Mutating a nanobody against an InsH transposase domain

The surface covered by the nanobody was a patch of helices and flanking loops on a bacterial transposase InsH N-terminal domain-containing protein, where charged and nonpolar side chains lay close together. All structures and binding outcomes here were computed, not measured.

Target sequence: MRPPTWNPPIKLSGQEQIVAKRIRKAKLFLFLREIRHELFDEQFQQELTNLLFKDSTMGKCPVAPAQIALAIILQAYTGVSDDEVIEAMVMDRRWQLVLDCLDCEQAPFGKGTLVRFRAALIAGGGDQRLIEQTIEQAEQLQGYNARSLKPFPKI

Starting nanobody: QVQLVESGGGSVQAGGSLRLSCAASGYTDDIGSIAWFRQAPGKGDERVAVIKLDGGKTNYADSVKGRFTISQDNAKNTVYLQMNSLKPEDTALYYCASRLKYEDLYLFYNWGQGTQVTVSS

The predicted pose of the binder on its target:
């Protein structure tokens, strides 16, 4: 395990509850916060790690691949640029809620890491699987209308 | 303003049964779903079972299908988890959580403190 396994909490902290209650319209963030532990089980996280290490250009990655993958899902559905992803991780509490980085002073990873991880994901065919598994979680979640997710976004 | 209290945990031999209770108090009219979660040592949290209180639709994790049954008693504002054919792998802290019945809210906001279940081989 060179990169860490991502084990963000399932139970909302007091601070997380305050942030979540303020989200009135952007339900994507509440949905992703709810399902992240289901989406990134231990086996899937190991597969993401193995994908990165087949591409020797990544070298040492101090950030859990699952956290980067979840940021890519958010980016795909929100349509923001790579620069906007990096900024959101420190400026947007909705992004921070989903990515387990409330009150982060620095982004957990930089643009270079985001770009290289996306390229590795696409080369390994993981981009489609990531989106399909997200939609599957929406279909299984009682109280969430999976039709609210847009057609498969491009990563 | 919803409070959830779990009970019914304890120690049991493999193959045994336990019934957990999740008693809800406070503003319970707005509860849409109650779920049971568990946290085992060295593993991530797992959603075990969910019941939608309107209509009684249920969903189970594959690891517990056919062994666990979630049910409700609306007169007592209580949800139960009947756990049969228990295995050592079922050893965990079991806790319940509630979600509002409005379909545009997806998170479980109210969490119980949990009840320990220990299954000896």
């Amino acid at each position: 395990m060179r990169p860490p396994t991502w084990n963000p909490p399932i139970k909302l902290s007091g601070q997380e509850q305050i942030v979540a209650k303020r989200i009135r319209k952007a339900k994507l963030f509440l949905f992703l916060r709810e399902i992240r532990h289901e989406l990134f089980d231990e086996q899937f996280q190991q597969e993401l790690t193995n994908l990165l290490f087949k591409d020797s250009t990544m070298g040492k990655c101090p950030v859990a691949p699952a956290q980067i993958a979840l940021a890519i899902i958010l980016q795909a559905y929100t349509g923001v640029s790579d620069d906007e992803v990096i900024e959101a991780m420190v400026m947007d509490r909705r992004w921070q809620l989903v990515l387990d980085c409330l009150d982060c002073e620095q982004a957990p990873f930089g643009k270079g890491t985001l770009v290289r991880f996306r390229a590795a994901l696409i080369a390994g065919g993981g981009d489609q699987r990531l989106i399909e598994q997200t939609i599957e979680q929406a279909e299984q979640l009682q109280g969430y209308n999976a039709r609210s997710l847009k057609p498969f976004p491009k990563i | 303003q919803v409070q959830l209290v779990e009970s019914g945990g304890g120690s049991v031999q493999a193959g045994g049964s336990l019934r957990l209770s999740c008693a809800a108090s406070g503003y319970t009219d707005d509860i849409g779903s109650i779920a049971w979660f568990r946290q085992a040592p060295g593993k991530g949290d797992e959603r075990v079972a969910v019941i939608k209180l309107d209509g009684g639709k249920t969903n189970y994790a594959d690891s517990v299908k056919g062994r666990f049954t979630i049910s409700q008693d609306n007169a007592k504002n209580t949800v139960y988890l009947q756990m049969n054919s228990l295995k050592p792998e079922d050893t965990a802290l079991y806790y319940c959580a509630s979600r509002l019945k409005y379909e545009d809210l997806y998170l479980f906001y109210n969490w119980g403190q949990g009840t320990q279940v220990t299954v000896s081989s």

Residues were numbered sequentially along each chain, without an antibody numbering scheme. Each candidate was made from the reference, the best design up to that point, and compared with it.

Candidate 1. Scoring Y109E suggested poorer binding to the target than the starting design. The mutation replaced an aromatic ring in the binder's CDR3 loop with a negative charge. Neither design had a reliable pose, so contacts could not explain the loss.

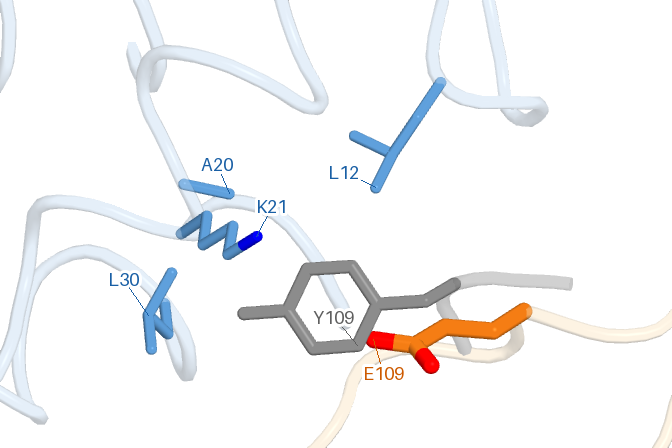
Y109E with target L12, A20, K21 and L30, showing the old side chain in gray, the new one in orange and target residues in blue. The close-ups each come from a single predicted structure, whose polar contacts are dashed; only those that persist from model to model count as bonds in the text.

Candidate 2. The binder bearing L107W was predicted to engage the target less tightly than the reference. Tryptophan added considerable bulk to CDR3, but placement remained too uncertain to show whether crowding was responsible.

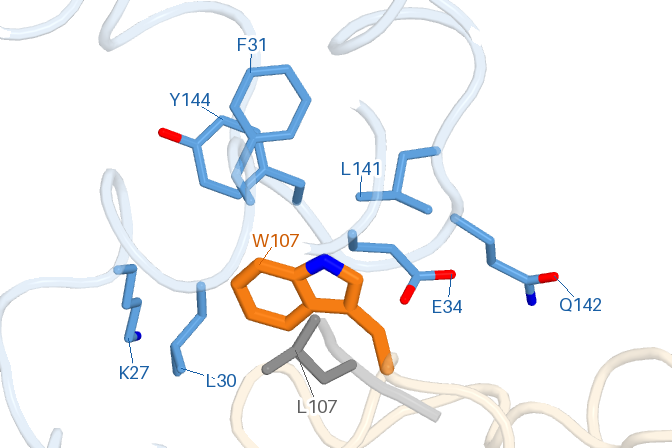
L107W with target K27, L30, F31 and E34.

Candidate 3. The Y106R variant was expected to bind more weakly than the reference. A flexible, positive side chain replaced another CDR3 tyrosine, again with no dependable pose to interpret.

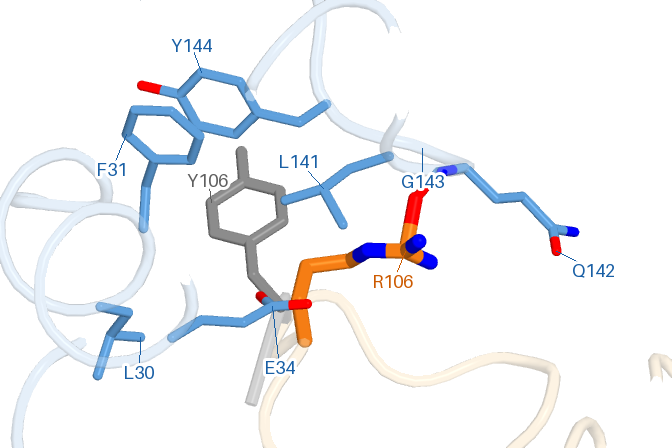
Y106R with target L30, F31, E34 and Y144.

Candidate 4. With L105T, the reference was outperformed in predicted binding. The nanobody now settled into a credible pose, although its T105 made no consistent contact with the target. The smaller, more polar residue may have helped CDR3 adopt a suitable shape. This candidate became the reference.

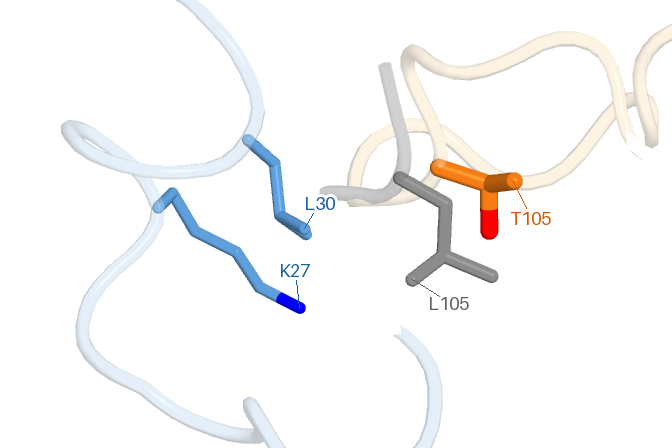
L105T with target K27 and L30.

Candidate 5. Scoring Y109W pointed to poorer binding. The tyrosine had rested against target L12, Q17, A20 and K21, with a backbone hydrogen bond to Q17, whereas tryptophan only grazed E34. Binder F108 picked up L12 and K21, but binder R47 lost its salt bridge to E34, and D104 and Y106 left target K27. The larger ring seemed to have shifted the whole interface.

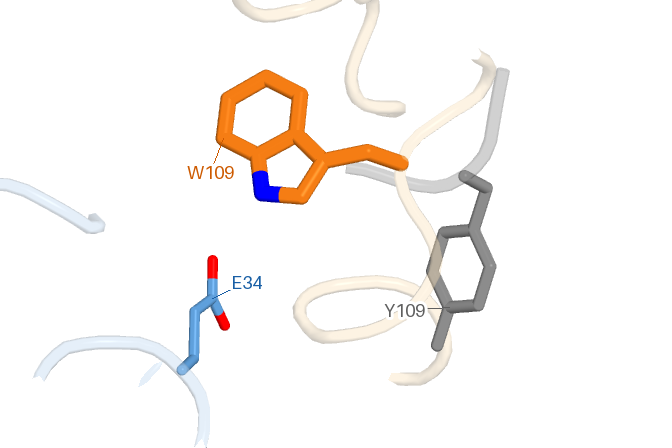
Y109W with target E34, the old binder being laid onto the new pose.

Candidate 6. The binder bearing K57R/E103L was modelled as engaging the target far less tightly. In the reference, K57 in CDR2 had only brushed target Q142, and E103 in CDR3 had brushed G143. The double mutant had no reliable pose. Such light contacts did not explain the drop, and neither mutation could be blamed individually.

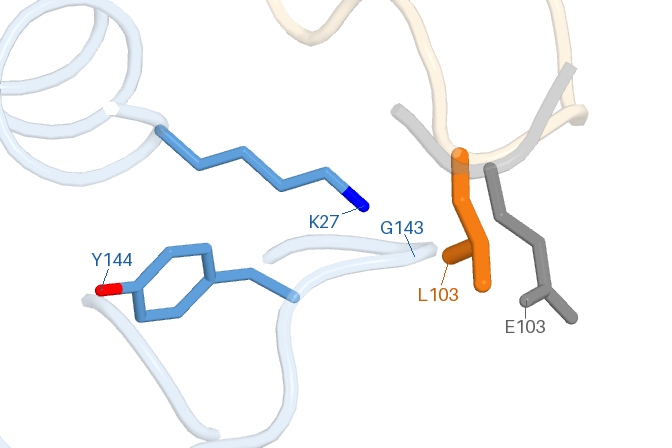
E103L with target K27, G143 and Y144.

Candidate 7. The K57R/L107D variant was expected to bind far more weakly. Binder L107 had lain against target L12, R33 and E34, and the mutant could not be placed with confidence. Aspartate would have removed nonpolar surface and brought a like charge near E34, though the accompanying K57R left the cause open.

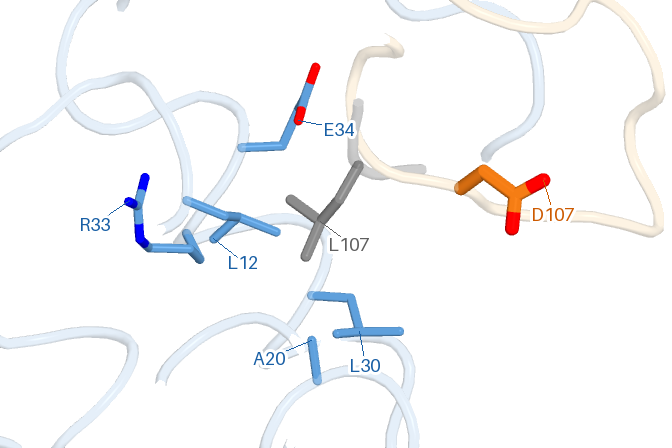
L107D with target L12, R33 and E34.

Candidate 8. Against L107K, the reference remained by far the better predicted binder. The pose became uncertain this time with position 107 alone changed. Lysine might have paired with target E34, but the site also held positive R33 and nonpolar L12, which plausibly made a full charge hard to accommodate.

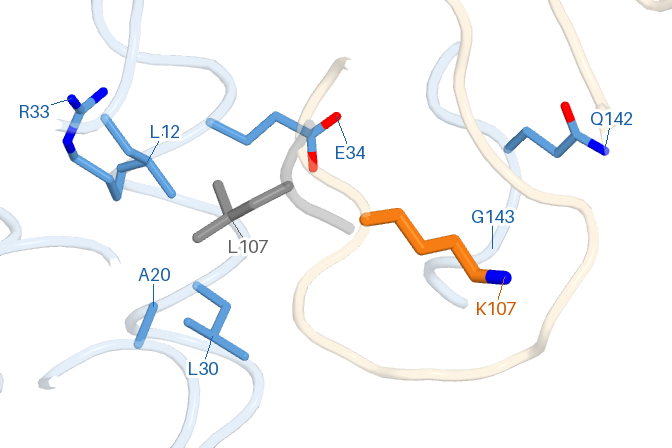
L107K with target L12, A20, L30, R33 and E34.

Candidate 9. Scoring F108I suggested much poorer binding. The CDR3 phenylalanine had pressed against target E34, and isoleucine left no trustworthy pose. One contact seemed too little to explain this, so the flat ring may also have supported the loop.

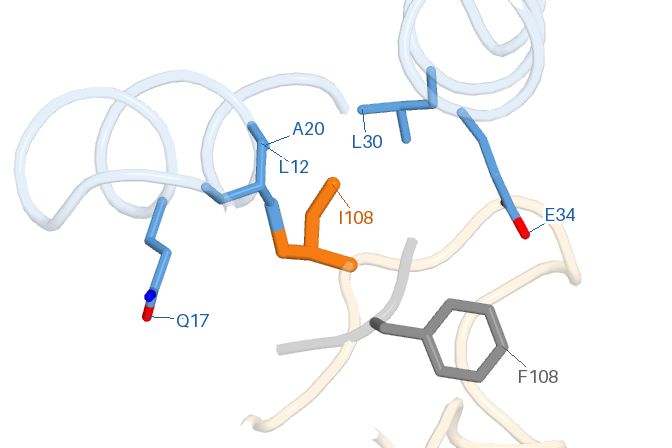
F108I with target L12, Q17, L30 and E34.

Candidate 10. The binder bearing Y109T was predicted to engage the target about as tightly as the reference. Threonine gave up the tyrosine's packing and only skimmed target L12 and Q17. Binder Y106 gained contact with F31, while D104 lost a salt bridge to K27. The ring at 109 thus appeared dispensable, but the mutation was not kept.

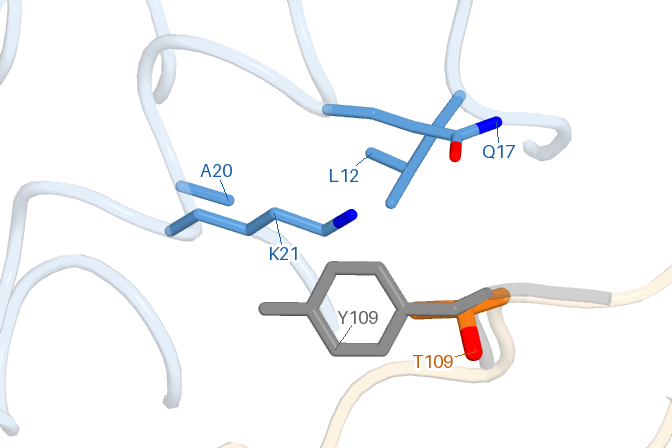
Y109T with target L12, Q17, A20 and K21.

Candidate 11. The K52Y/N59L variant was expected to bind more strongly. In CDR2, Y52 preserved the lysine's packing on target Q142 and added a hydrogen bond to its backbone. L59 lay against Q140, where asparagine had made no lasting contact. Binder K57 also bonded to the Q140 backbone, while Y109 lost its hydrogen bond to Q17 and its contact with A20. A firmer hold on the target's C-terminal region probably outweighed these losses. Both mutations entered the reference, their separate shares unresolved.

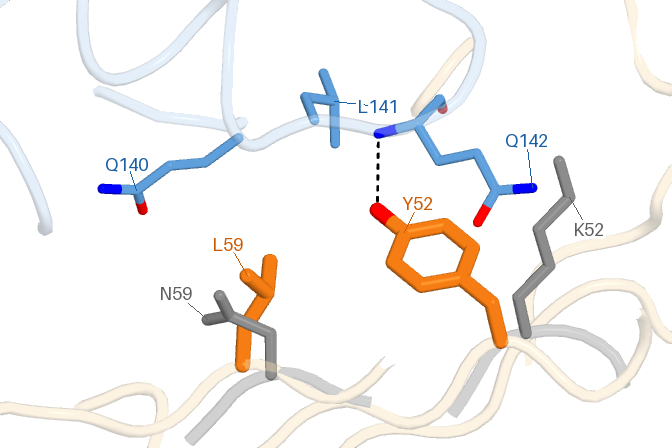
K52Y/N59L with target Q140, L141 and Q142.

Candidate 12. With Y109L, the reference was surpassed in modelled binding. Leucine packed only on target Q17, where tyrosine had also reached L12 and K21, and binder Y52 took over from K57 in bonding to the Q140 backbone. The reduced packing did not explain the gain. A medium-sized, uncharged residue perhaps let the binder seat better, consistent with threonine being tolerated while tryptophan and glutamate were not. Y109L was carried forward.

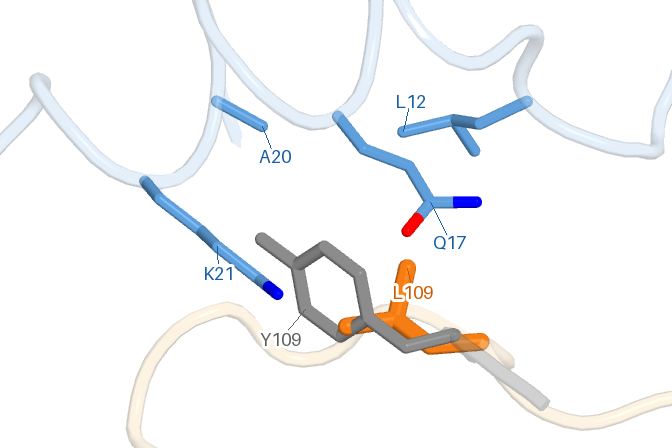
Y109L with target L12, Q17, A20 and K21.

Candidate 13. Scoring the reversion Y52K indicated poorer binding. Tyrosine had packed on target Q142 and bonded to the backbone of Q140 and Q142, while lysine managed only hydrogen bonding to Q142. Binder R99 lost its salt bridge to E34. Binder Y106 gained packing on L30 and F31 and a hydrogen bond to the G143 backbone, evidently without compensating. This supported a contribution from Y52 itself.

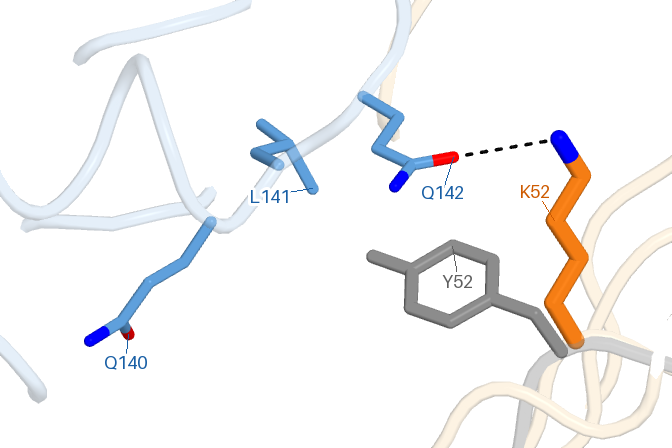
Y52K with target Q140, L141 and Q142.

Candidate 14. The binder bearing Y106M was computed to engage the target less tightly. Tyrosine had sat against target K27, L141, G143 and Y144. Methionine kept all but G143 and added L30 and F31, so lack of contact was not the explanation. A flexible chain may have suited this largely nonpolar site less well than tyrosine's rigid, polar-tipped ring.

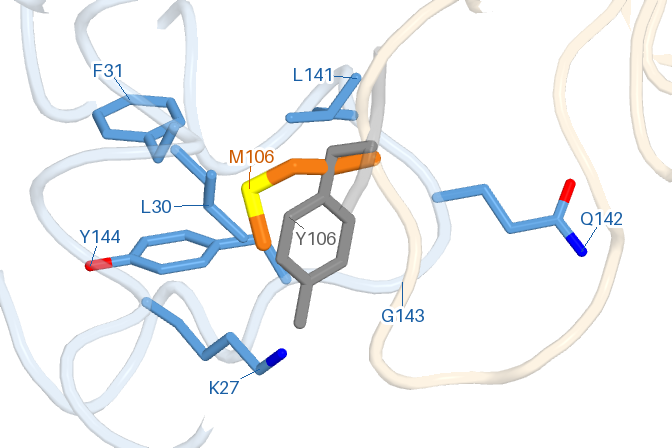
Y106M with target K27, L30, F31, L141 and Y144.

Candidate 15. The T105S variant was expected to bind about on par with the reference. Threonine had lightly touched target A20 and L30; serine settled against L30, and binder L107 lost contact with R33. Either small hydroxyl-bearing residue apparently sufficed, and threonine stayed.

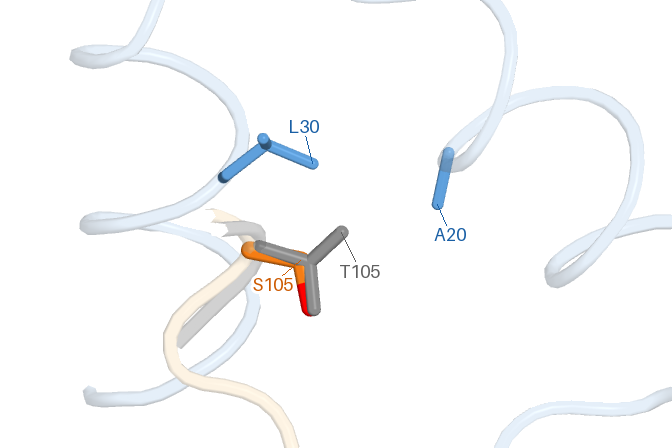
T105S with target A20 and L30.

Candidate 16. With L107Q, the reference was outdone in predicted binding. Glutamine kept the leucine's packing on target L12 and E34, gave up R33, and formed a hydrogen bond to the L30 backbone. Binder E103 gained a salt bridge to K21 and T105 packed on A20 and K21, while D104 lost its packing on K27. The neutral amide seemed to supply a polar partner without the charge of lysine or aspartate or the bulk of tryptophan. This candidate became the reference.

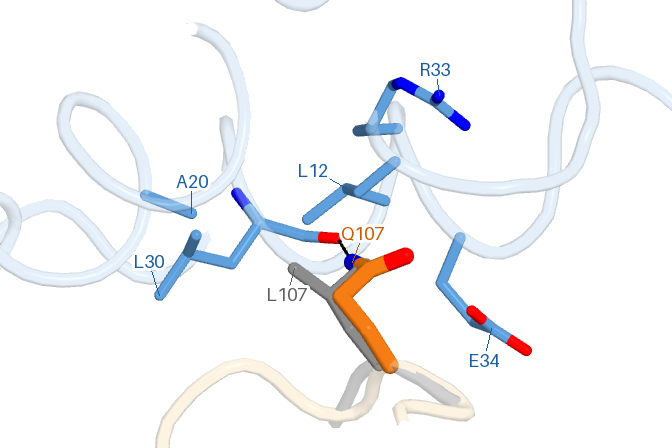
L107Q with target L12, L30, R33 and E34.

Candidate 17. Scoring Y106F suggested far poorer binding. Phenylalanine retained the tyrosine's packing on target K27, L30, E34, L141 and Y144 and added G143. Only the hydroxyl had been removed, which implied that it mattered, yet it had shown no hydrogen bond to the target in the reference. The contacts did not explain so large a loss, and tyrosine was retained.

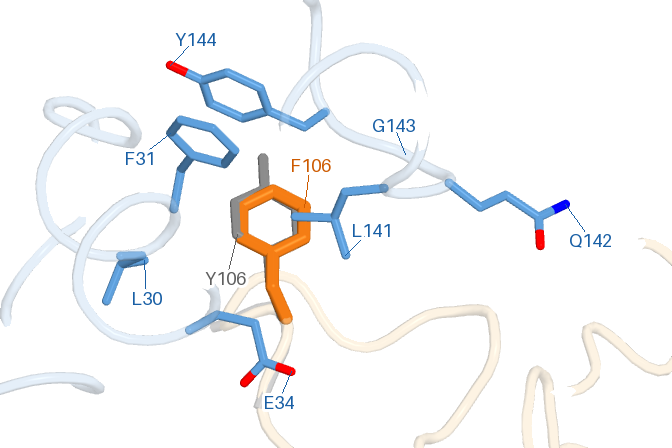
Y106F with target L30, E34, L141, G143 and Y144.

The best design overall was candidate 16, carrying K52Y/N59L/L105T/L107Q/Y109L. It was predicted to bind far better than the starting nanobody, through a confidently modelled interface.

Final nanobody: QVQLVESGGGSVQAGGSLRLSCAASGYTDDIGSIAWFRQAPGKGDERVAVIYLDGGKTLYADSVKGRFTISQDNAKNTVYLQMNSLKPEDTALYYCASRLKYEDTYQFLNWGQGTQVTVSS

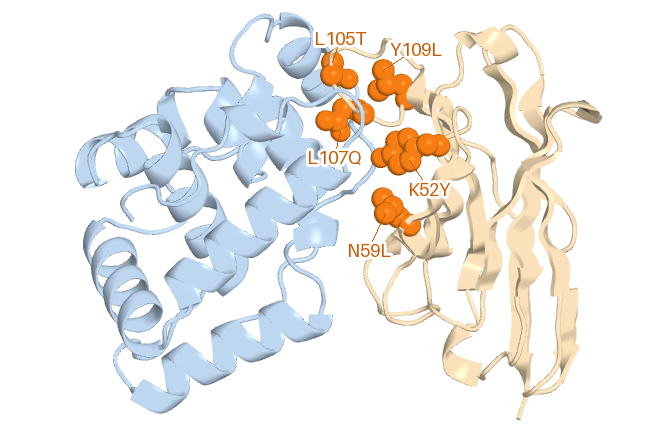
The whole final complex, with the target in pale blue, the binder in pale orange and side chains that differ from the start as orange spheres.

The predictions favored an interface carried mainly by CDR3. They preferred a small hydroxyl-bearing residue at binder position 105, tyrosine at 106 between target K27, L30 and Y144, glutamine at 107 reaching the L30 backbone, phenylalanine at 108 against E34, and leucine at 109 against Q17. In CDR2 they favored tyrosine at 52 to grip target Q140 and Q142, accompanied by L59, which was never tested alone.

Around this core, binder R47, R99 and E103 formed modelled salt bridges with target E38, E34 and K21, respectively. Framework F37 and D45 rested on target I10 and W111 on K11, while binder D62 remained near the like charge of target D41.

The predictions disfavored charge at 107, tryptophan at 107 or 109, glutamate at 109, isoleucine at 108, lysine at 52, both pairs containing K57R, and every replacement tried for Y106. On this target, they tended to reward well-sized, uncharged side chains and hydrogen bonds to the target's backbone over additional packing alone.